Researcher: The target is a bacterial nuclear transport factor 2 family protein, with this sequence: MSTEDVVNHHLALFGAGDVDATMEDYTDDSVLILPDATLTGLSTIRAAFTDFYEGLFKPGTYEFTMDRTEVSGDTGYILWHSTNLGADVKLGTDTFVIRDGKIVVQTFAALIEEK

The starting nanobody is: QVQLVESGGGLVQAGDSLRLACAASGINIIFYTMGWFRQAPGKEREYIARITPLSSKTYYADSVKGRYTISRDNAKNTAYLQMNSLKPEDTANYYCAAGRGYSKSFRESDVDYWGQGTQVTVSS

Predicted structure:
């Protein structure tokens, strides 16, 4: 799968809120970097997506808008925003580093405004 | 399953400092609003501080602003409340609280999980 294919696959699964399918794009060496935590490996990353899908990004409770997508070599980049229950994400951004069809590094940052 | 366990309470003198800890299990506190409430004898439980999910913004009730600091250590899955310049009126049971959602105010109705409380007694 190309870098673009992996990023698009991840976004579709994130929208569906399917933790098991989401985790197929990661490995035990994968790193998810949040503004104030770094999560490494399948177990820890799985717990993070479970919390996203039970909370801020629970399927059917938010509206997501993609503002920009860029792919350069093994790197994918997105800018987005969303309206969510109890908060809005005024600016969200992720960067994906893809190796062998898997996300080996992902960053996430979001400007969250409580309602 | 989900447990919030407070520690660090005790008997201190006016002007002293204490640090409370809230060790969590069964949740990842980075995705929760973590907060502290207190209940003095014969009074309603009152909100005193919170720290938001992900962005870690902190907020305080006017009664403790400037004297108390909330923080968390995500690696230890533990929230803290540093209490400085303690007064006899700070005597209360202190409760750790966790809520999944976002809210501009953190009321008891926003709390999904409570600790059992830890007593802080400040003598004059």
């Amino acid at each position: 799968m190309s870098t673009e294919d992996v990023v698009n696959h991840h976004l579709a699964l994130f929208g569906a809120g399917d933790v098991d399918a989401t985790m197929e794009d990661y490995t035990d060496d994968s790193v998810l970097i949040l503004p104030d935590a770094t999560l490494t490996g399948l177990s820890t990353i799985r717990a993070a997506f479970t919390d996203f899908y039970e909370g801020l990004f629970k399927p059917g409770t938010y509206e997501f808008t993609m503002d920009r997508t860029e792919v350069s070599g093994d790197t994918g980049y997105i800018l987005w925003h969303s309206t969510n229950l109890g908060a809005d994400v005024k600016l969200g951004t992720d960067t994906f580093v893809i190796r062998d069809g898997k996300i080996v590094v992902q960053t996430f940052a979001a400007l969250i405004e409580e309602k | 399953q989900v447990q919030l366990v407070e520690s660090g309470g005790g008997l201190v003198q006016a002007g002293d400092s204490l640090r409370l800890a809230c060790a969590a299990s069964g949740i990842n506190i980075i995705f929760y609003t973590m907060g502290w409430f207190r209940q003095a004898p014969g009074k309603e439980r009152e909100y005193i501080a919170r720290i938001t999910p992900l962005s870690s913004k902190t907020y305080y009730a006017d009664s403790v602003k400037g004297r108390y600091t909330i923080s968390r250590d995500n690696a230890k899955n533990t929230a803290y409340l540093q209490m400085n310049s303690l007064k006899p009126e700070d005597t209360a049971n202190y409760y750790c609280a966790a809520g999944r959602g976002y809210s501009k105010s953190f009321r008891e109705s926003d709390v999904d999980y409570w600790g059992q409380g830890t007593q802080v007694t400040v003598s004059s």

Modeller: Every structure and binding outcome here is predicted rather than measured.

Researcher: Numbering each chain sequentially, the first variant swaps the binder's F to R at position 31 and Y to N at 102. F31 in CDR1 rests against the target's A48, D51 and F52, and Y102 in CDR3 against its L56, A87, I112 and E114.

Modeller: The predicted loss is large, and no reliable pose remains. Both swaps replace a ring with a polar group on a partly hydrophobic surface, so either could be responsible.

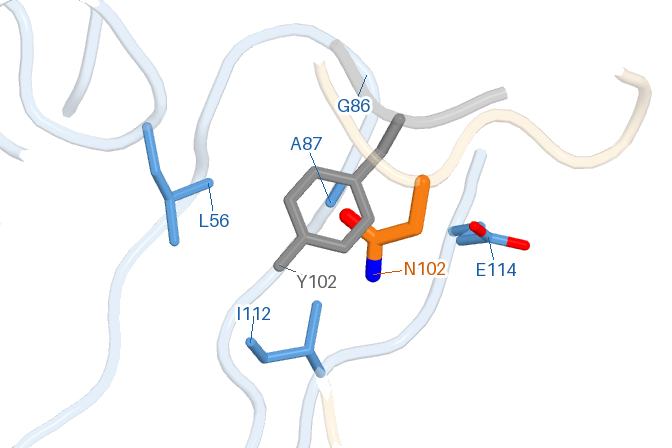
Y to N at 102, overlaid on the earlier pose by target L56, A87, I112 and E114, with old side chains gray, new ones orange and target residues blue. The close-ups each come from a single predicted structure, whose polar contacts are dashed; the discussion ignores those that don't recur across predictions.

Researcher: What about I to V at position 30 and S to D at 56? I30 contacts the target's L34, and S56 in CDR2 hydrogen-bonds to its D36.

Modeller: That is predicted to be damaging, and the pose becomes uncertain. An aspartate facing the target's D36 may be repelled, though the valine's share is unknown.

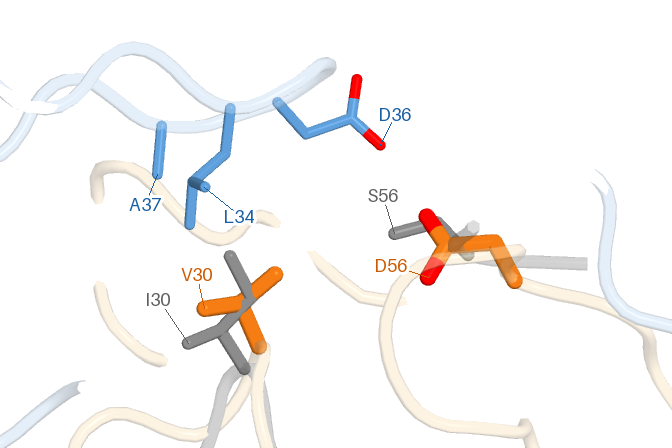
I to V at 30 and S to D at 56, near target L34 and D36.

Researcher: Suppose I to V at 30, by the target's L34, accompanies Y to N at 102, by its L56 and I112.

Modeller: A large predicted loss, without a dependable pose. Both variants with N102 fare badly, which suggests that asparagine cannot cover the tyrosine's patch.

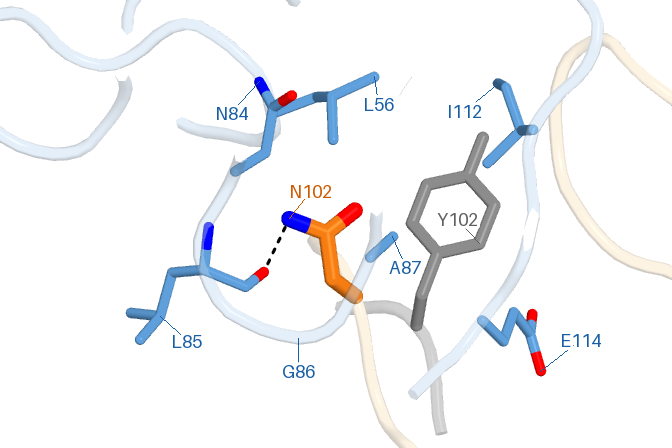
Y to N at 102, near target L56, A87, I112 and E114.

Researcher: And I to K at 30 with F to Y at 31? The old pair touches the target's L34, A48, D51 and F52.

Modeller: This is predicted to be very damaging, with no convincing placement. A charge beside the target's leucine could be costly, as could burying the tyrosine's hydroxyl.

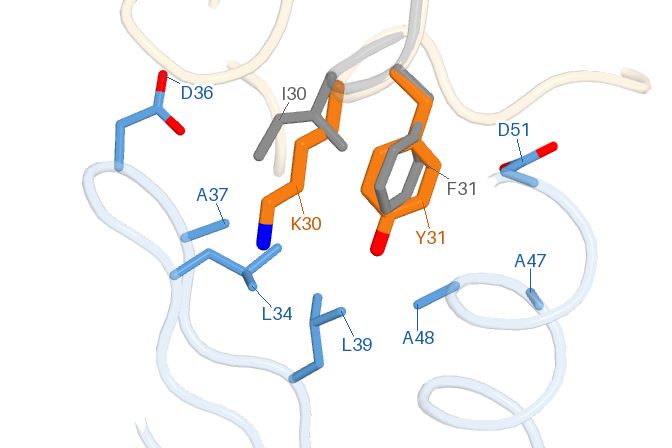
I to K at 30 and F to Y at 31, overlaid on the earlier pose by target L34, A48 and D51.

Researcher: Next is N to D at 28, with I to V at 30. N28 grazes the target's D51, while I30 meets its L34.

Modeller: The predicted loss is large and the pose unresolved. The new carboxylate would sit near the target's D51, so repulsion is plausible.

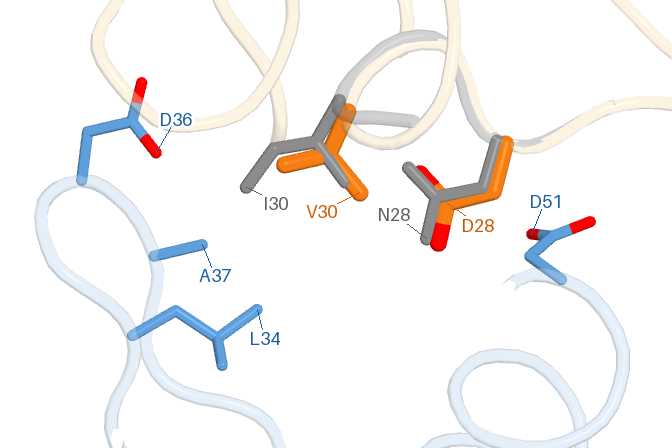
N to D at 28 and I to V at 30, overlaid on the earlier pose by target L34 and D51.

Researcher: How about I to L at 30, beside the target's L34, and R to Y at 100? R100 in CDR3 forms salt bridges with the target's D51 and E54 and lies against G55.

Modeller: Together they are predicted to be severely damaging, leaving no trustworthy pose. Tyrosine cannot pair charges with those acids, though leucine's different branching may also matter.

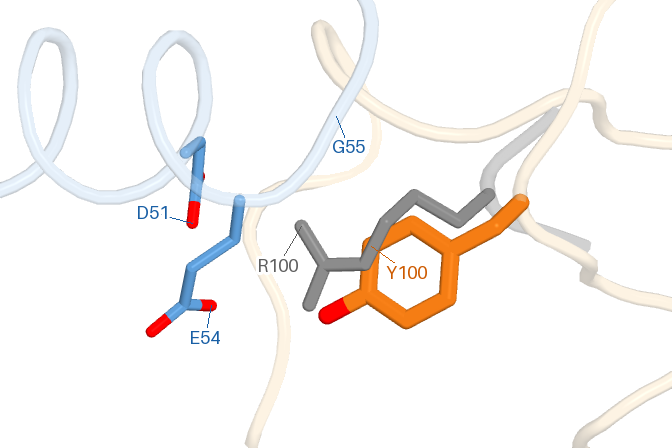
R to Y at 100, near target D51, E54 and G55.

Researcher: Take T to S at 52 and S to G at 103. Both old residues only brush the target's E114.

Modeller: A predicted gain, and this becomes the incumbent. S52 hydrogen-bonds to the target's E114, while the G103 backbone bonds to both E114 and the backbone of G86. The binder's K104 adds a backbone bond to target K115, and F31 reaches target L34, although R72 loses its salt bridge to target D36 and R100 leaves target G55. Smaller residues probably let the loops settle closer.

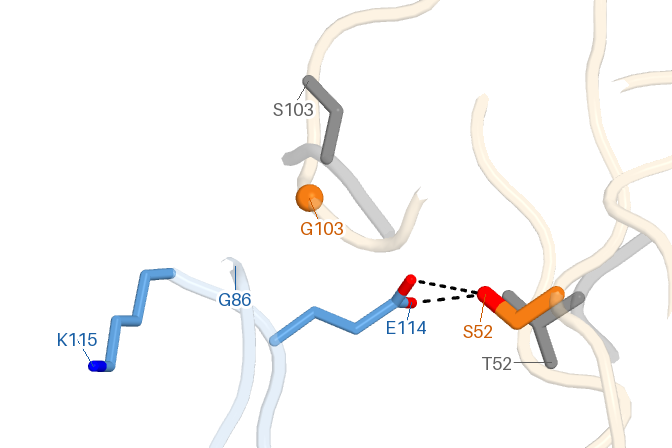
T to S at 52 and S to G at 103, near target G86, E114 and K115.

Researcher: On that incumbent, what of S to G at 56 and R to Y at 100? S56 bonds to the target's D36, and R100 pairs with its D51 and E54.

Modeller: They are predicted to be damaging. G56 makes no lasting contact, and Y100 leans on the target's E54 without the salt bridges. The binder's Y32 gains a hydrogen bond to target D51 and R72 regains target D36, apparently too little compensation.

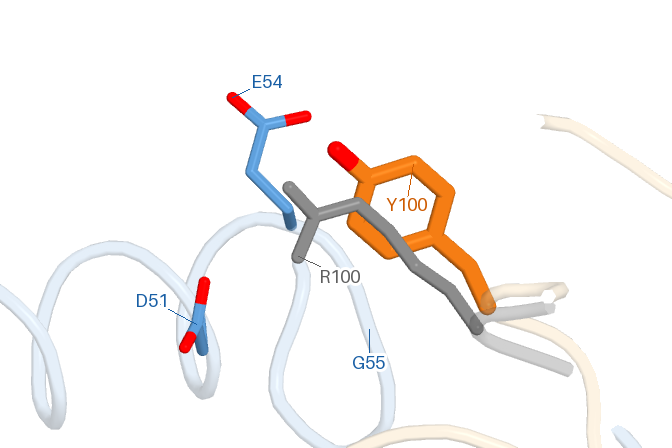
R to Y at 100, beside target D51, E54 and G55.

Researcher: Then K to R at 57 and R to T at 100? K57 hydrogen-bonds to the backbone of the target's I112, and R100 bridges to its D51 and E54.

Modeller: The result is a predicted loss. R57 holds no stable contact, T100 meets only the target's G55, and G103 loses its bond to target E114. Every replacement of R100 has come in a losing variant, suggesting that its charge matters.

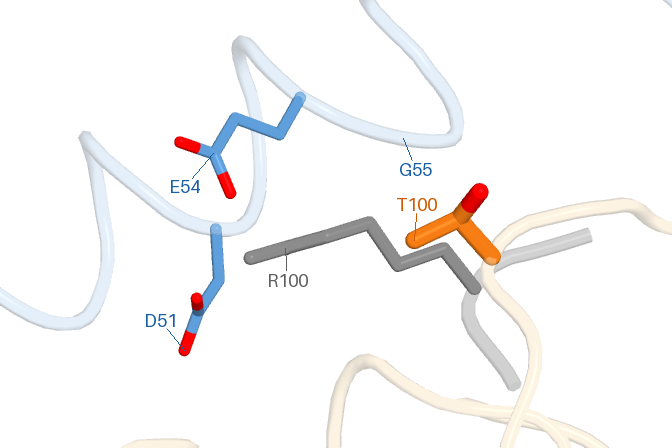
R to T at 100, near target D51, E54 and G55.

Researcher: Consider N to P at 28 and Y to F at 32. Both old residues skim the target's D51, and N28 also its L39.

Modeller: This variant is predicted to be damaging. Both new residues still skim the target's D51, so the contacts explain little. Proline might constrain CDR1 awkwardly.

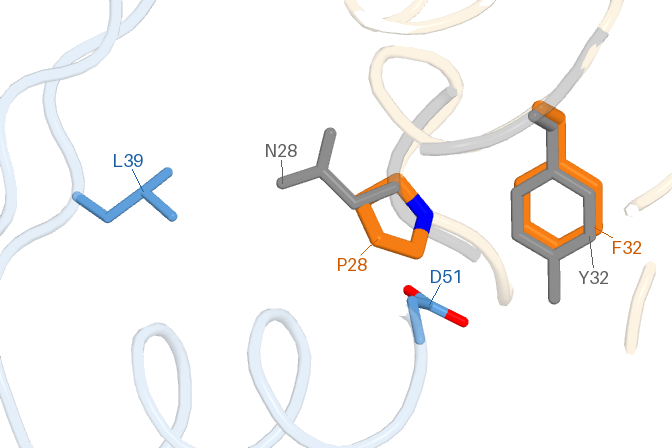
N to P at 28 and Y to F at 32, near target L39 and D51.

Researcher: What about N to L at 28, with I to V at 30? N28 grazes the target's L39 and D51, and I30 lies against its L34 and D36.

Modeller: That is predicted to be advantageous, and both swaps carry forward. L28 settles against A47 on the target's helix, V30 keeps target L34, and R100 regains target G55. Leucine probably supplies hydrophobic contact that asparagine lacks. Valine's presence here suggests that its partners contribute to the earlier losses.

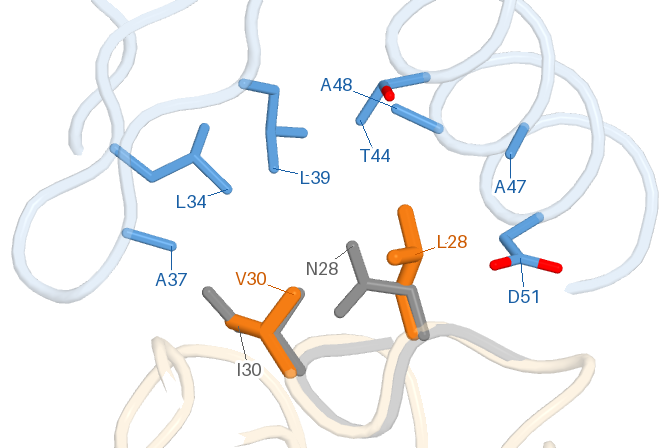
N to L at 28 and I to V at 30, near target L34, A47 and D51.

Researcher: Now S to Y at 52 and K to N at 104. S52 bonds to the target's E114, and K104 lies along its E114 and K115, with a backbone bond to the latter.

Modeller: A large predicted loss follows, and no pose is credible. Tyrosine may crowd a spot that suits serine, while asparagine lacks lysine's reach and charge.

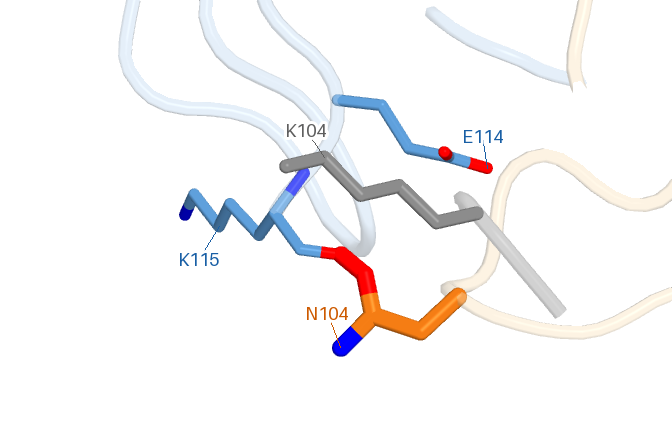
K to N at 104, near target E114 and K115.

Researcher: And R to L at 50 with K to L at 104? R50 forms a salt bridge with the target's E114, and K104 flanks its E114 and K115.

Modeller: These are predicted to be highly damaging, with no settled pose. Removing positive charges around the target's glutamate probably leaves it poorly compensated.

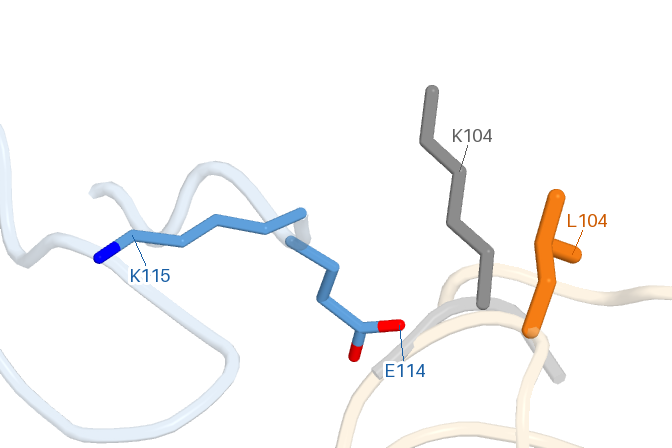
K to L at 104, beside target E114 and K115.

Researcher: How do L to P at 54 and K to Q at 57 fare? The binder's L54 nestles against the target's F108 and I112, and K57 bonds to the I112 backbone.

Modeller: The predicted loss is large, and the placement unreliable. Proline could distort CDR2 and surrender hydrophobic contact, while glutamine may miss the backbone bond.

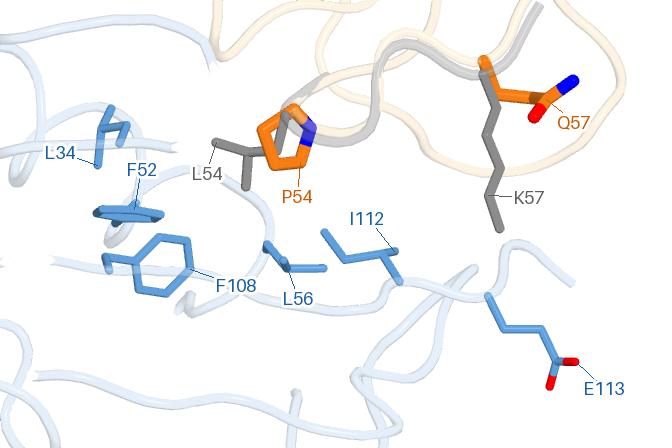
L to P at 54 and K to Q at 57, near target F108 and I112.

Researcher: Take L to A at 28 and Y to F at 102. L28 touches the target's A47, and Y102 covers its L56, G86, A87, I112 and E114.

Modeller: The pair is predicted to be damaging. F102 keeps the same neighbours, but A28 merely grazes the target's D51, and R100 leaves target G55. Losing leucine's reach seems the likelier cause, though the missing hydroxyl may count.

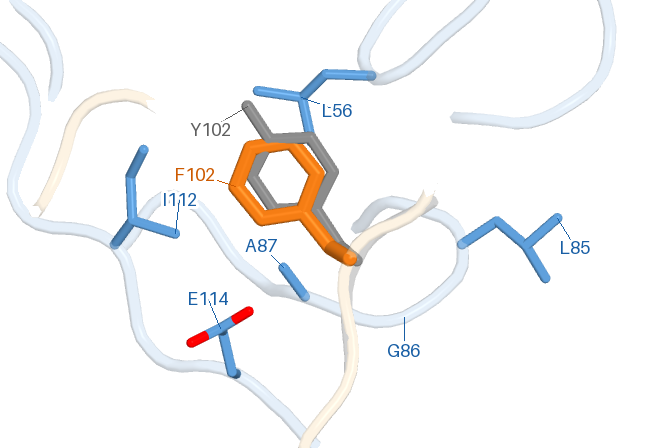
Y to F at 102, among target L56, G86, A87, I112 and E114.

Researcher: What of T to A at 33 with S to G at 56? T33 has no lasting target contact, and S56 now only brushes the target's D36.

Modeller: A predicted gain makes this the incumbent. Neither new residue holds a contact, but the framework's R72 recovers its salt bridge with target D36, while R100 leaves target G55. That bridge also returns in the earlier G56 variant, so glycine may make room for it. Alanine's contribution is unclear.

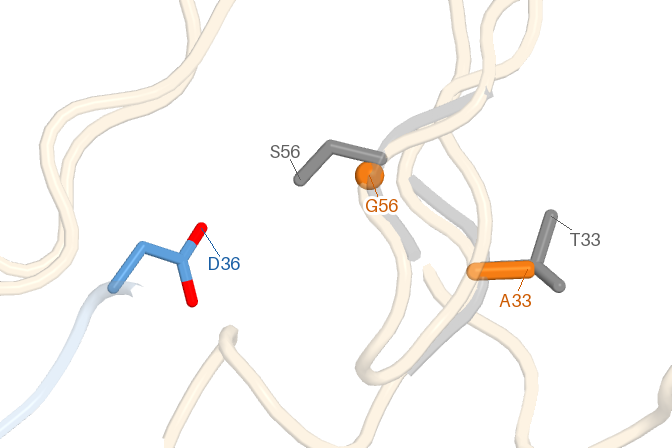
T to A at 33 and S to G at 56, with target D36.

Researcher: Next, Y to H at 32 and S to T at 105. Y32 skims the target's D51, and S105 makes no stable contact.

Modeller: They are predicted to be tolerated, with no real change, so the incumbent stays. H32 still skims the target's D51 and T105 remains unengaged, as expected of peripheral positions.

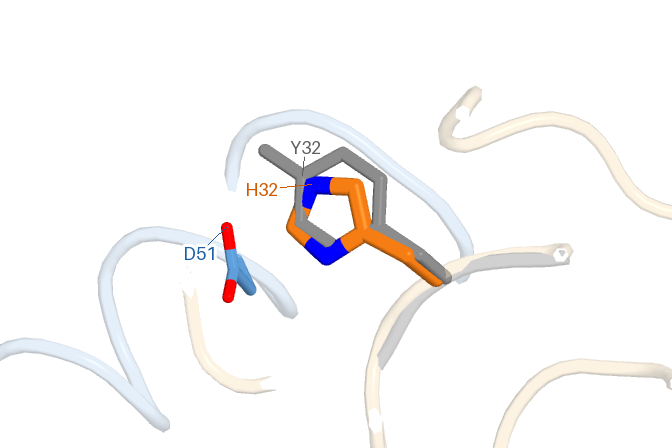
Y to H at 32, near target D51.

Researcher: And I to V at 29 with F to G at 31? I29 has no persistent target contact, whereas F31 sits among the target's L34, L39, A48, D51 and F52.

Modeller: That is a predicted loss. V29 stays unengaged, and G31 only brushes the target's D51. The binder's L54 picks up target F52, but that probably cannot make up for the hollow the ring leaves empty.

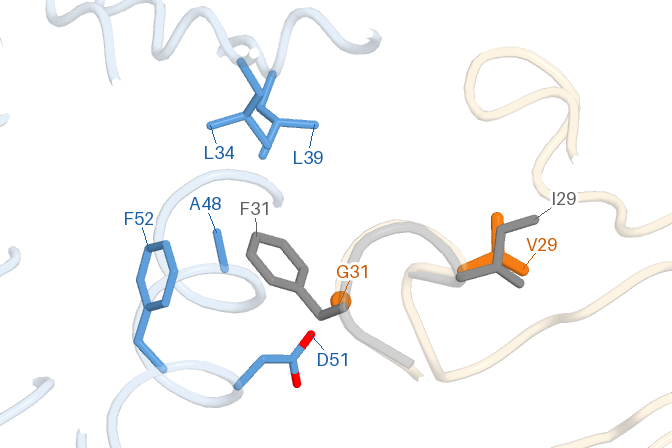
I to V at 29 and F to G at 31, near target L34, L39, A48, D51 and F52.

Researcher: Suppose L to N at 28 and G to S at 103 restore the starting residues. L28 meets the target's A47, and the G103 backbone bonds to its E114.

Modeller: The reversal is predicted to be damaging. N28 just grazes the target's L39, and S103 its G86 and K115. V30 loses target L34, and Y102 loses target G86 and A87. Both loops seem to sit less snugly.

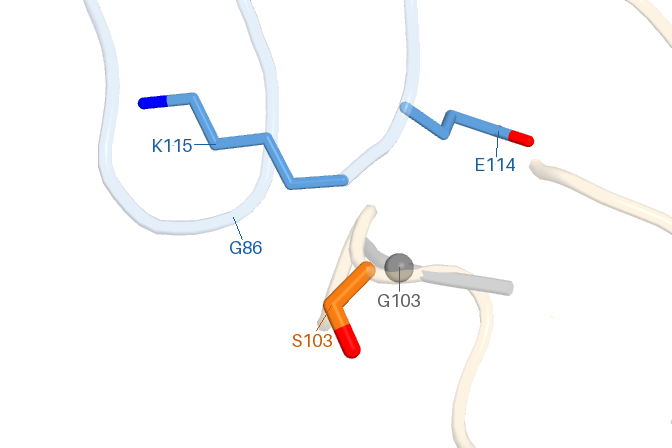
G to S at 103, near target G86, E114 and K115.

Researcher: Which design is best overall?

Modeller: The incumbent carrying L28, V30, A33, S52, G56 and G103, a large predicted gain over the start with a confidently modelled interface: QVQLVESGGGLVQAGDSLRLACAASGILIVFYAMGWFRQAPGKEREYIARISPLSGKTYYADSVKGRYTISRDNAKNTAYLQMNSLKPEDTANYYCAAGRGYGKSFRESDVDYWGQGTQVTVSS

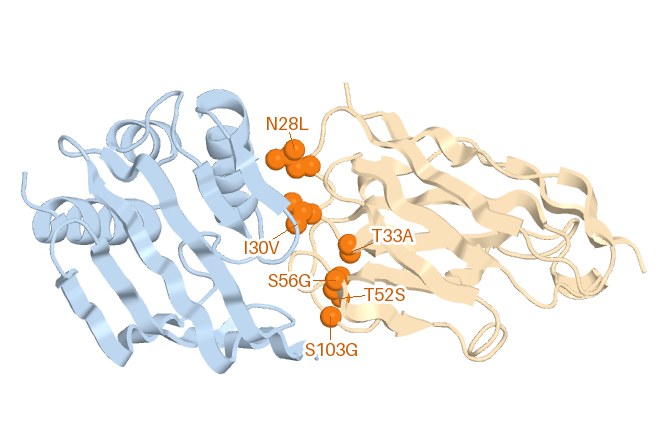
The final complex, with the target pale blue, the binder pale orange and side chains differing from the start as orange spheres.

Researcher: What does this target want from a binder?

Modeller: The predictions favor hydrophobic anchors with charged partners around them, although paired swaps leave individual credit uncertain. In CDR1, they favor leucine at 28 against the target's A47, a compact aliphatic residue at 30 against its L34, and phenylalanine at 31 between its strand and helix residues. The binder's L54 covers target F108 and I112, and an aromatic ring at 102 spans target L56, A87 and I112.

The target's acids are best met by arginines, with R50 at E114, R72 at D36 and R100 at D51. The binder's S52, Y59 and G103 backbone add hydrogen bonds to target E114, N74 bonds to target D36, and K104 lies along target K115. Small residues are favored at 52, 56 and 103, while 32 and 105 allow some latitude.

The predictions argue against aspartate at 28 or 56, charge at 30 or 31, proline at 28 or 54, bulk at 52, and giving up either aromatic anchor, the lysine at 57 or the positive residues at 50, 100 and 104.